Reshaping a minibinder for a Bursaphelenchus protein-disulfide reductase

The binder covers a surface of this Bursaphelenchus protein-disulfide reductase made mostly of loops, bordered by short stretches of helix, where hydrophobic side chains lie among charged ones. It has 66 residues and meets the target with two helices.

Target: MSKLLADTQLFRKGSPNPVNAATELKGKMVALFFGAKNIDPELTEKLKALYAAGKPMGLEIVFISHDVNEDEQKAFLNECPDWLYTKYGDSKSIGLLQRYQLKEIPTVVVVQPGGTPLENNAVKEIKKQAPAALLTVWKKKTTE

Starting binder: MSEEEKRELIKEYKRVKRELYEARRELERAGNKDPRLKKILRRLYVKFARLRAEMDENNLLQYEND

Predicted structure:
């Protein structure tokens, strides 16, 4: 489980109830997607492909919305796969920007199953590499 | 936080929110092809999110409307 999200409720589309984060994230690599609707449509399409290839291999994506209101978060999620997302405006999730020294969005932080960062910002890699190749690289780099 | 600091936070939040919406409209008018506006937006979203979180922490979200 990612320690970074221990105090944060996580959701999937189609359920008003948060998931059990410990069960849902156990043993998984997590891509923290700091983003917003329409900020980078190319990245969004690449993340969809990465999720499709990676979910069976133990990759989870968590969307951390920087949208200007909850309606835009919801509208964006309707265009997305069933990856996880945090509650809109959750201050602990937004506070991660300072922890990772993020200056802009989109940013994708890749976290190992034990919670240690593997990649501080994978946006360029996600845009440039095919999903299978990238997942192989990340698996070889994982120490947890 | 002092009352003066709260007023300044609300003012800054509203200003950044306006800048963000204006930059989005400008980028849309440019067909989403202006790299300068994209860079500005990427940074404004971070600034906006931090200000909104600070507003929330100080129970100021009742004033967030613009």
């Amino acid at each position: 489980m990612s320690k970074l999200l221990a105090d944060t409720q996580l959701f999937r589309k189609g359920s008003p109830n948060p998931v059990n984060a410990a069960t849902e994230l156990k043993g998984k690599m997590v891509a923290l997607f700091f983003g917003a609707k329409n900020i980078d449509p190319e990245l969004t399409e690449k993340l969809k492909a990465l999720y499709a290839a990676g979910k069976p291999m133990g990759l989870e994506i968590v969307f951390i919305s920087h949208d200007v209101n909850e309606d835009e978060q919801k509208a964006f999620l309707n265009e997305c796969p069933d990856w996880l997302y945090t509650k809109y405006g959750d201050s602990k999730s937004i506070g991660l920007l300072q922890r990772y020294q993020l200056k802009e969005i989109p940013t994708v932080v890749v976290v190992q199953p034990g919670g240690t960062p593997l990649e501080n910002n994978a946006v360029k890699e996600i845009k440039k590499q095919a999903p299978a190749a990238l997942l192989t690289v990340w698996k070889k780099k994982t120490t947890e | 936080m002092s009352e003066e600091e709260k007023r300044e936070l609300i003012k800054e939040y509203k200003r950044v929110k306006r800048e963000l919406y204006e930059a989005r409209r400008e980028l849309e008018r440019a067909g989403n092809k202006d790299p300068r506006l994209k860079k500005i937006l990427r940074r404004l979203y971070v600034k906006f999110a931090r200000l909104r979180a600070e507003m929330d922490e100080n129970n100021l979200l009742q004033y967030e409307n613009d």

All structures here are predicted, and every verdict on binding is computed from them rather than measured. Each design changes the running best, initially the starting binder, and its changes carry forward only if it does better.

True or false: Y45N with R52K would boost the binder's affinity for the target.

Result: False; predicted affinity drops sharply. Y45, on the binder's second helix, lies against target A36, I39, H66 and I105, while binder R52 only grazes target Y88 and G89. The variant cannot be placed reliably. Losing the ring is the likelier cause, though the changes are not separated.

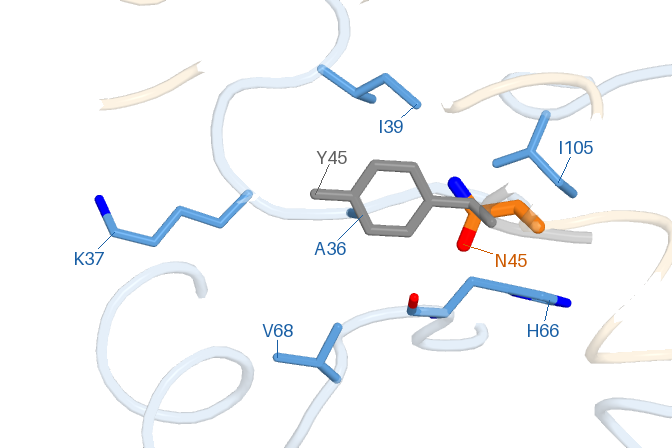
Y45N near target A36, I39, H66 and I105, with the old side chain gray, the new one orange and target residues blue. The close-ups each come from a single predicted structure, whose polar contacts are dashed; only those that persist from model to model count as bonds in the text.

Could Y21V weaken the interaction with the target?

Result: Unlikely; it is predicted to strengthen it. On the first helix, tyrosine touches target V68, whereas the smaller valine has no consistent partner. The contacts do not explain the gain. Y21V joins the running best.

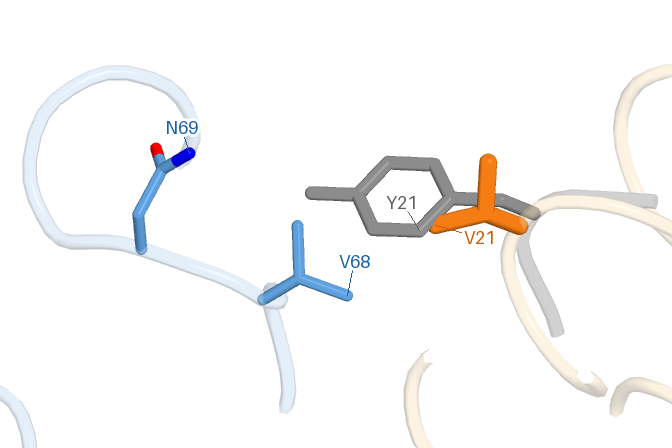
Y21V beside target V68 and N69.

Can the Y45D variant out-bind the running best?

Result: No, it is predicted to fall far short, with no dependable pose. Aspartate probably cannot replace the ring's packing, and its charge would be costly to bury between target I39 and I105.

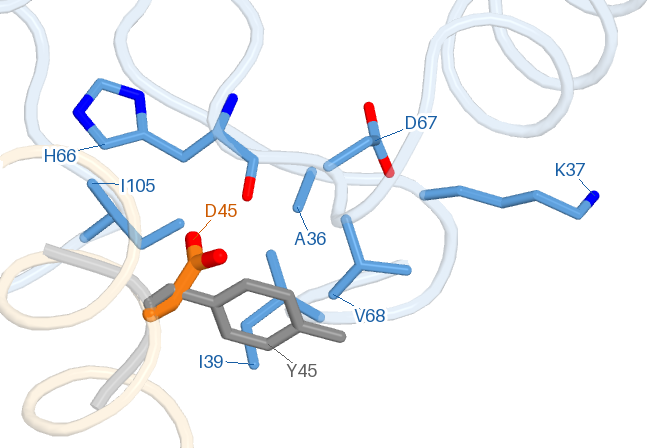
Y45D, overlaid on the earlier pose, with target A36, I39, H66 and I105.

What does F48H do to the binder's affinity for the target?

Result: Nothing meaningful; predicted affinity holds steady. Histidine lets go of target V68, but binder V21 picks it up, and binder R24 hydrogen-bonds to the backbone of target K37. Other contacts fade, so gains and losses may cancel. F48 stays.

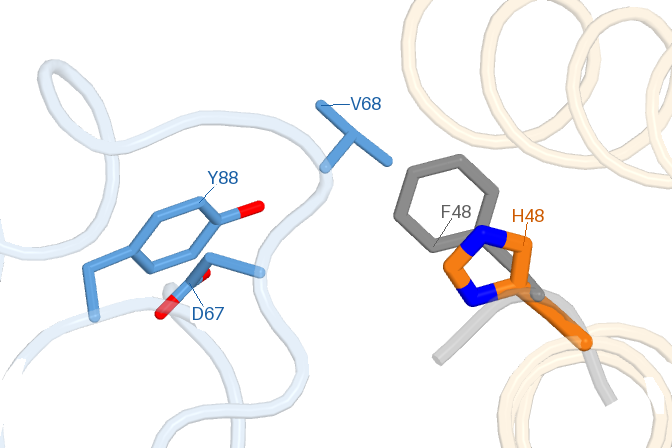
F48H beside target D67, V68 and Y88.

True or false: Y45F would boost affinity.

Result: False; computed affinity falls steeply. Phenylalanine touches the same target residues as tyrosine, so packing does not account for the loss. The missing hydroxyl seems to matter, although no hydrogen bond from it is evident.

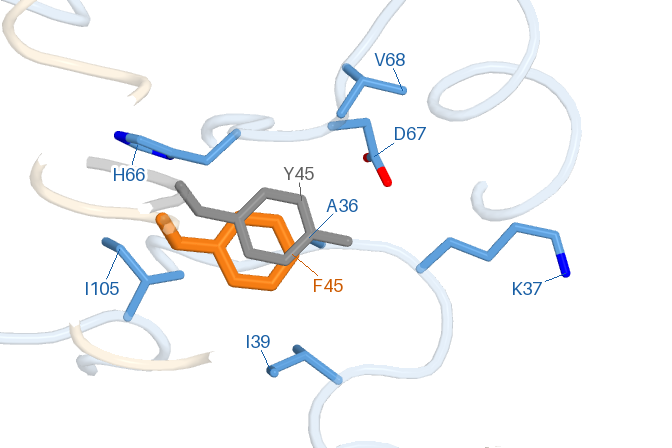
Y45F among target A36, I39, H66 and I105.

Could R42G with A49F weaken the interaction?

Result: Unlikely; the model has them strengthening it. Glycine gives up arginine's packing and its salt bridge to target D40, but keeps the backbone hydrogen bond to target I105 and removes a positive charge near target K127. Phenylalanine extends alanine's contacts with target H66 and I94 to S93 and L97. Either change could be responsible, and both are kept.

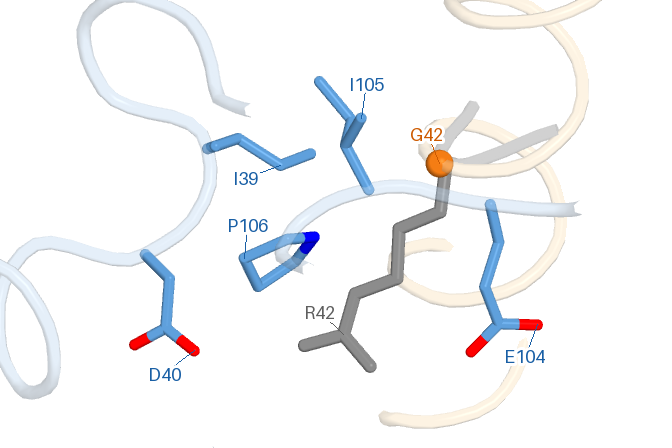
R42G near target I39, D40, I105 and P106.

Can L20W with R52Y out-bind the running best?

Result: No, the prediction leaves it far behind. Tryptophan spreads from target V68 onto H66 and D67, and tyrosine settles against target Y88 and G89. But the binder shifts, breaking the salt bridges from its R24 and K39 to target E72 and E104. The added bulk may force that move.

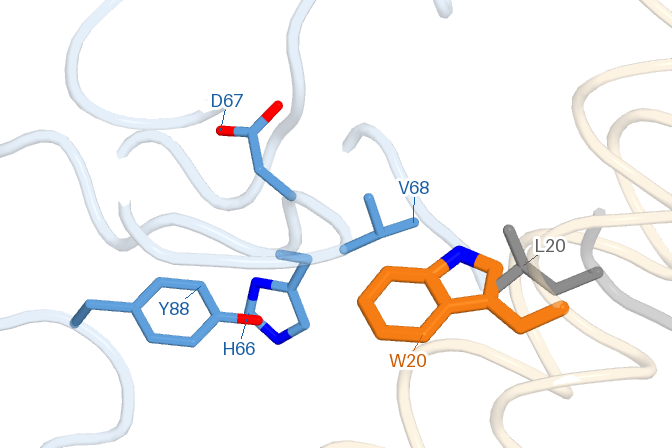
L20W beside target H66, D67 and V68.

What do G42T and F49I do to affinity?

Result: They lower it greatly in the prediction. Threonine touches target E104 but loses the backbone bond to I105, and isoleucine no longer reaches target S93 or L97. Binder K39 also releases target E104. Threonine's branched side chain may obstruct the close backbone approach.

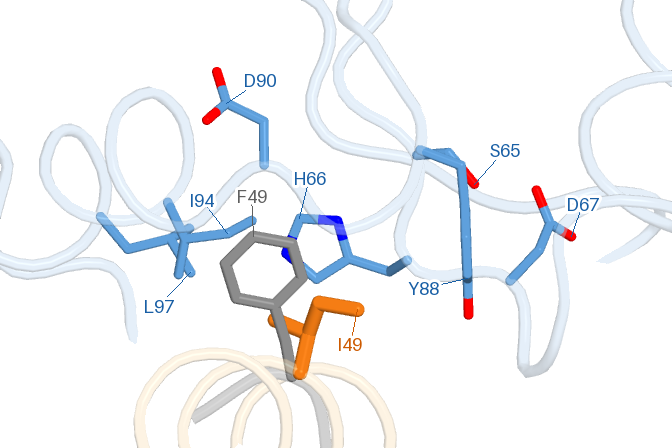
F49I near target H66, I94 and L97.

True or false: K39R with Y45H would boost affinity.

Result: False; modelled affinity stays level. Arginine preserves the salt bridge to target E104. Histidine loses target A36 and I39, but still lies against H66 and I105 and hydrogen-bonds to the H66 backbone. A compact ring with a polar group seems able to stand in for tyrosine, at least alongside K39R.

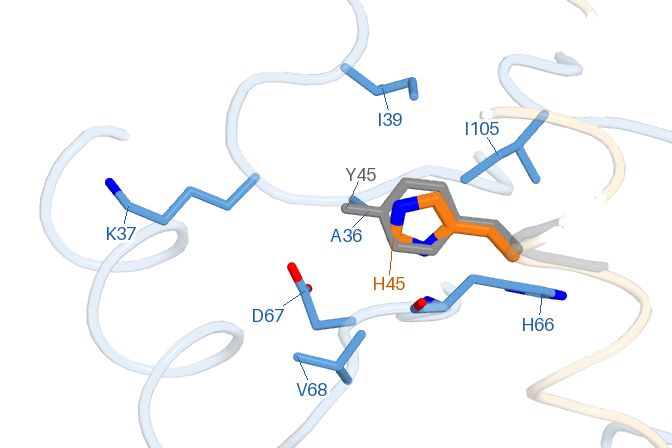
Y45H among target A36, I39, H66 and I105.

Could L20E, L41Q, V46I and R50Q together weaken the interaction?

Result: Yes, they likely weaken it greatly, as computed. Glutamate abandons target V68, binder Q41 trades packing on target I39 for a hydrogen bond to H66, and binder Q50 loses target I94 and L97. Isoleucine adds target I105, but the binder moves and its salt bridges to E72 and E104 break. Lost hydrophobic packing is a plausible cause, with no single change isolated.

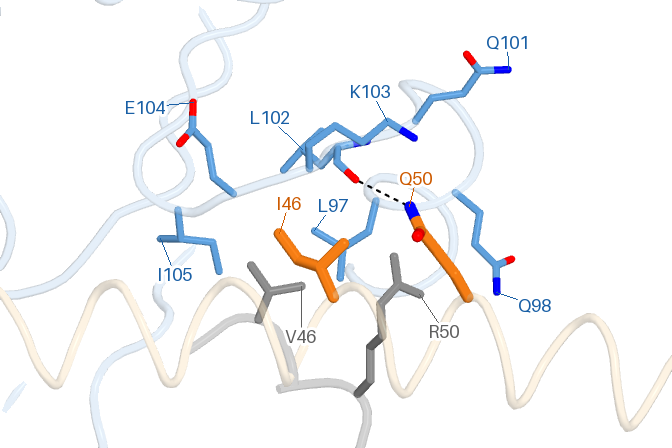
V46I and R50Q along target L97 and L102 to I105.

Can Y45W with F48L out-bind the running best?

Result: No, it is expected to fall well short. Tryptophan leaves target A36, I39 and I105 for L97, keeping H66, and leucine loses target V68. The displaced binder forfeits its backbone bond to I105. Tryptophan may simply be too large for tyrosine's place.

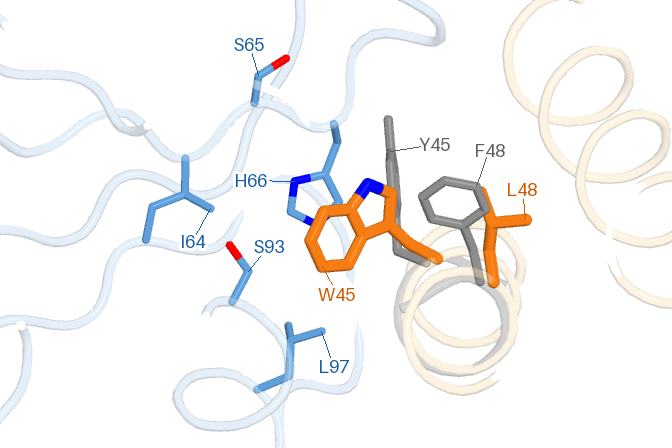
Y45W and F48L near target H66, S93 and L97, with the old binder overlaid on the new pose.

What do A23T, F48H, A53V and D56K do to affinity?

Result: They are predicted to raise it, and all four join the running best. Valine covers target S91 as well as I94, while histidine holds target V68. Binder position 23 stays clear of the target, and 56 only brushes it. Binder Y45 gains target V68, and binder R52 gains target Y88. A snugger fit may explain the rise, but the credit cannot be divided.

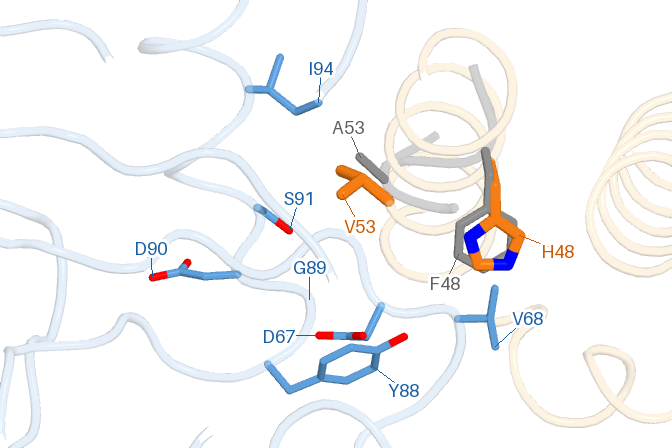
F48H and A53V near target V68, Y88, S91 and I94.

True or false: R24E, R43K, F49Q and R52S would boost affinity.

Result: False; predicted affinity goes down. Binder positions 24 and 43 lose their salt bridges to target E72 and E104, and serine loses target Y88. New hydrogen bonds, from glutamate to target N38 and from glutamine to target H66 and S93, apparently do not compensate.

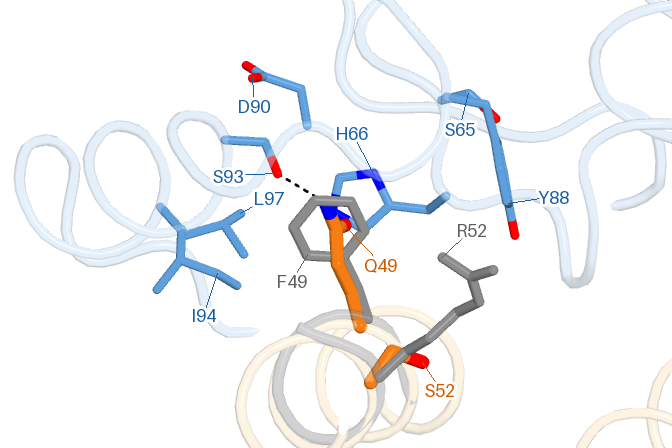
F49Q and R52S near target H66, Y88, S93 and I94.

Could R43W weaken the interaction?

Result: Unlikely; it should stay similar, according to the model. Tryptophan replaces the salt bridge to target E104 with packing and a hydrogen bond. Charge seems optional here, perhaps because binder K39 also pairs with E104.

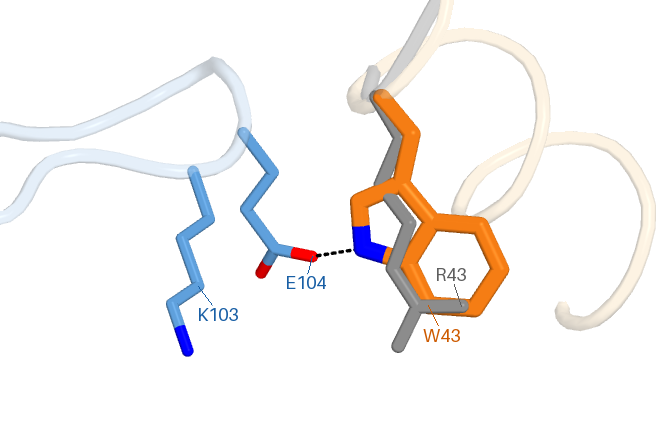
R43W beside target K103 and E104.

Can R24K with V46N out-bind the running best?

Result: No, its predicted binding is far weaker. Lysine keeps the salt bridge to target E72. Asparagine, however, leaves valine's place against target L102, K103 and E104 to hydrogen-bond with the I105 backbone, and the binder shifts. The polar replacement for valine is the stronger suspect.

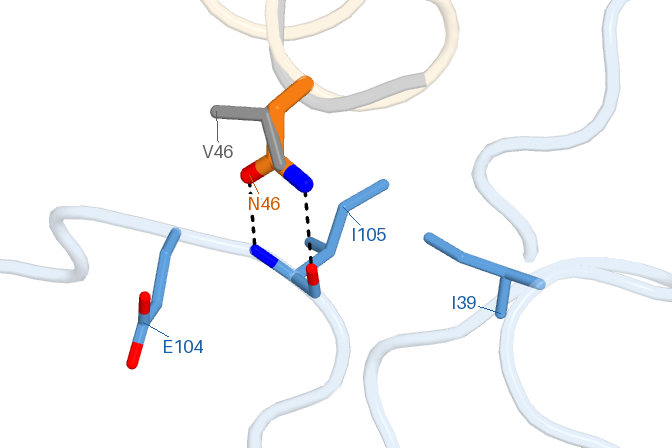
V46N near target I39, E104 and I105, with the old binder overlaid on the new pose.

What does E57H do to affinity?

Result: Nothing meaningful in the prediction. Glutamate only skims target S91 and histidine has no lasting partner, as suits a position on the fringe of the interface.

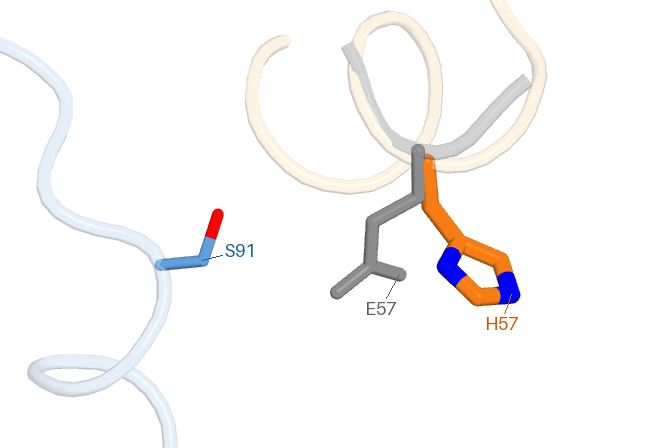
E57H near target S91.

True or false: P35K with R50V would boost affinity.

Result: False; computed affinity is about unchanged. Binder position 35 stays off the target, and valine rests on target I94 where arginine rested on L97. One hydrophobic contact appears to substitute for another.

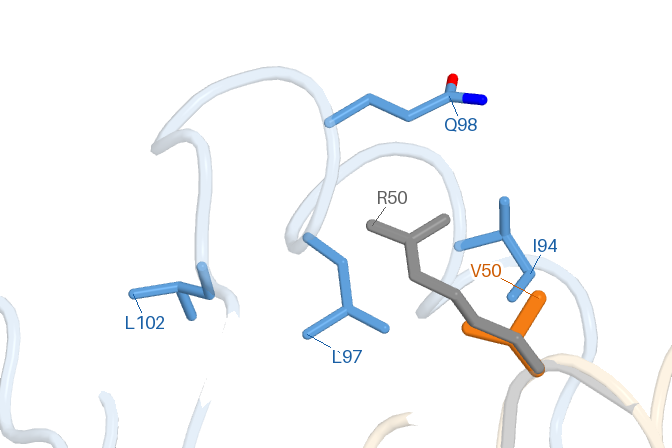
R50V near target I94, L97 and L102.

Could F49A with V53A weaken the interaction?

Result: Unlikely; it is expected to stay similar. Binder A49 retains target H66 and I94, and binder A53 retains target S91. Binder V46 picks up target L97, perhaps covering for the ring. The larger side chains thus look dispensable here, cautioning against crediting them alone for earlier gains.

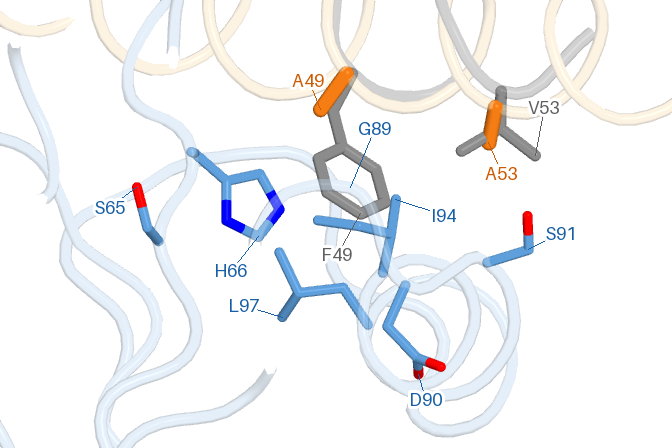
F49A and V53A near target H66, S91, I94 and L97.

Can Y45Q, V46S, F49L and V53N together out-bind the running best?

Result: No, they are predicted to fall far short. Glutamine and asparagine hydrogen-bond to target H66 and S91, but glutamine loses target A36, I39 and V68, serine leaves target L102 to E104, and leucine loses target S93 and L97. The backbone bond to I105 also goes. Stripping the packing from binder positions 45 and 46 probably costs most.

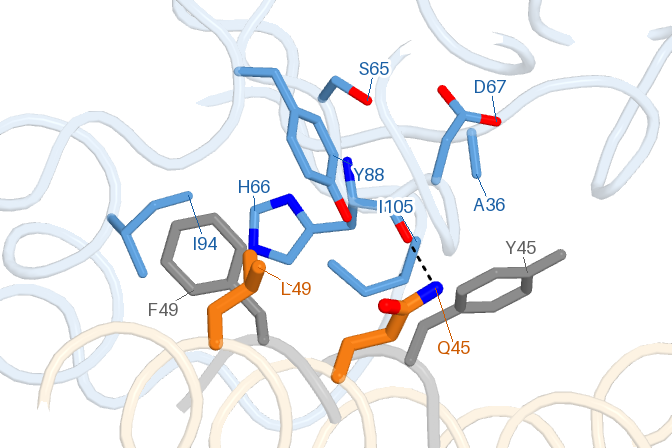
Y45Q and F49L near target A36, H66, I94 and I105.

The best design overall carries Y21V, A23T, R42G, F48H, A49F, A53V and D56K. It is predicted to bind far better than the start, with a confidently modelled interface.

Final binder: MSEEEKRELIKEYKRVKRELVETRRELERAGNKDPRLKKILGRLYVKHFRLRVEMKENNLLQYEND

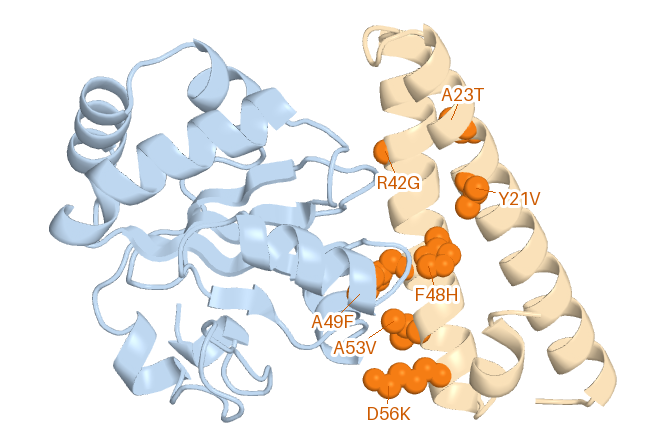
The final complex, with the target pale blue, the binder pale orange and side chains that differ from the start as orange spheres.

What does this target want from a binder? The predictions favor a second helix centered on tyrosine at binder position 45, against target A36, I39, H66, V68 and I105, with histidine the only tested substitute that holds level. They favor valine at binder 46 against target L102 to E104, and glycine at binder 42, whose backbone bonds to target I105. Nonpolar side chains, even small ones, suit binder 49 and 53 near target I94. Around this core, the best design keeps leucines at binder 20 and 41 and positive charges at binder 24 and 39, facing target E72 and E104. Binder 43, 48, 50 and 57 accept some variation.

The predictions disfavor phenylalanine, tryptophan or ringless polar side chains at binder 45, polar ones at 46, threonine at 42, and bulky rings at 20 and 52, though most were tested alongside other changes. Added contacts or hydrogen bonds bring no predicted benefit in the designs where the binder slips out of position.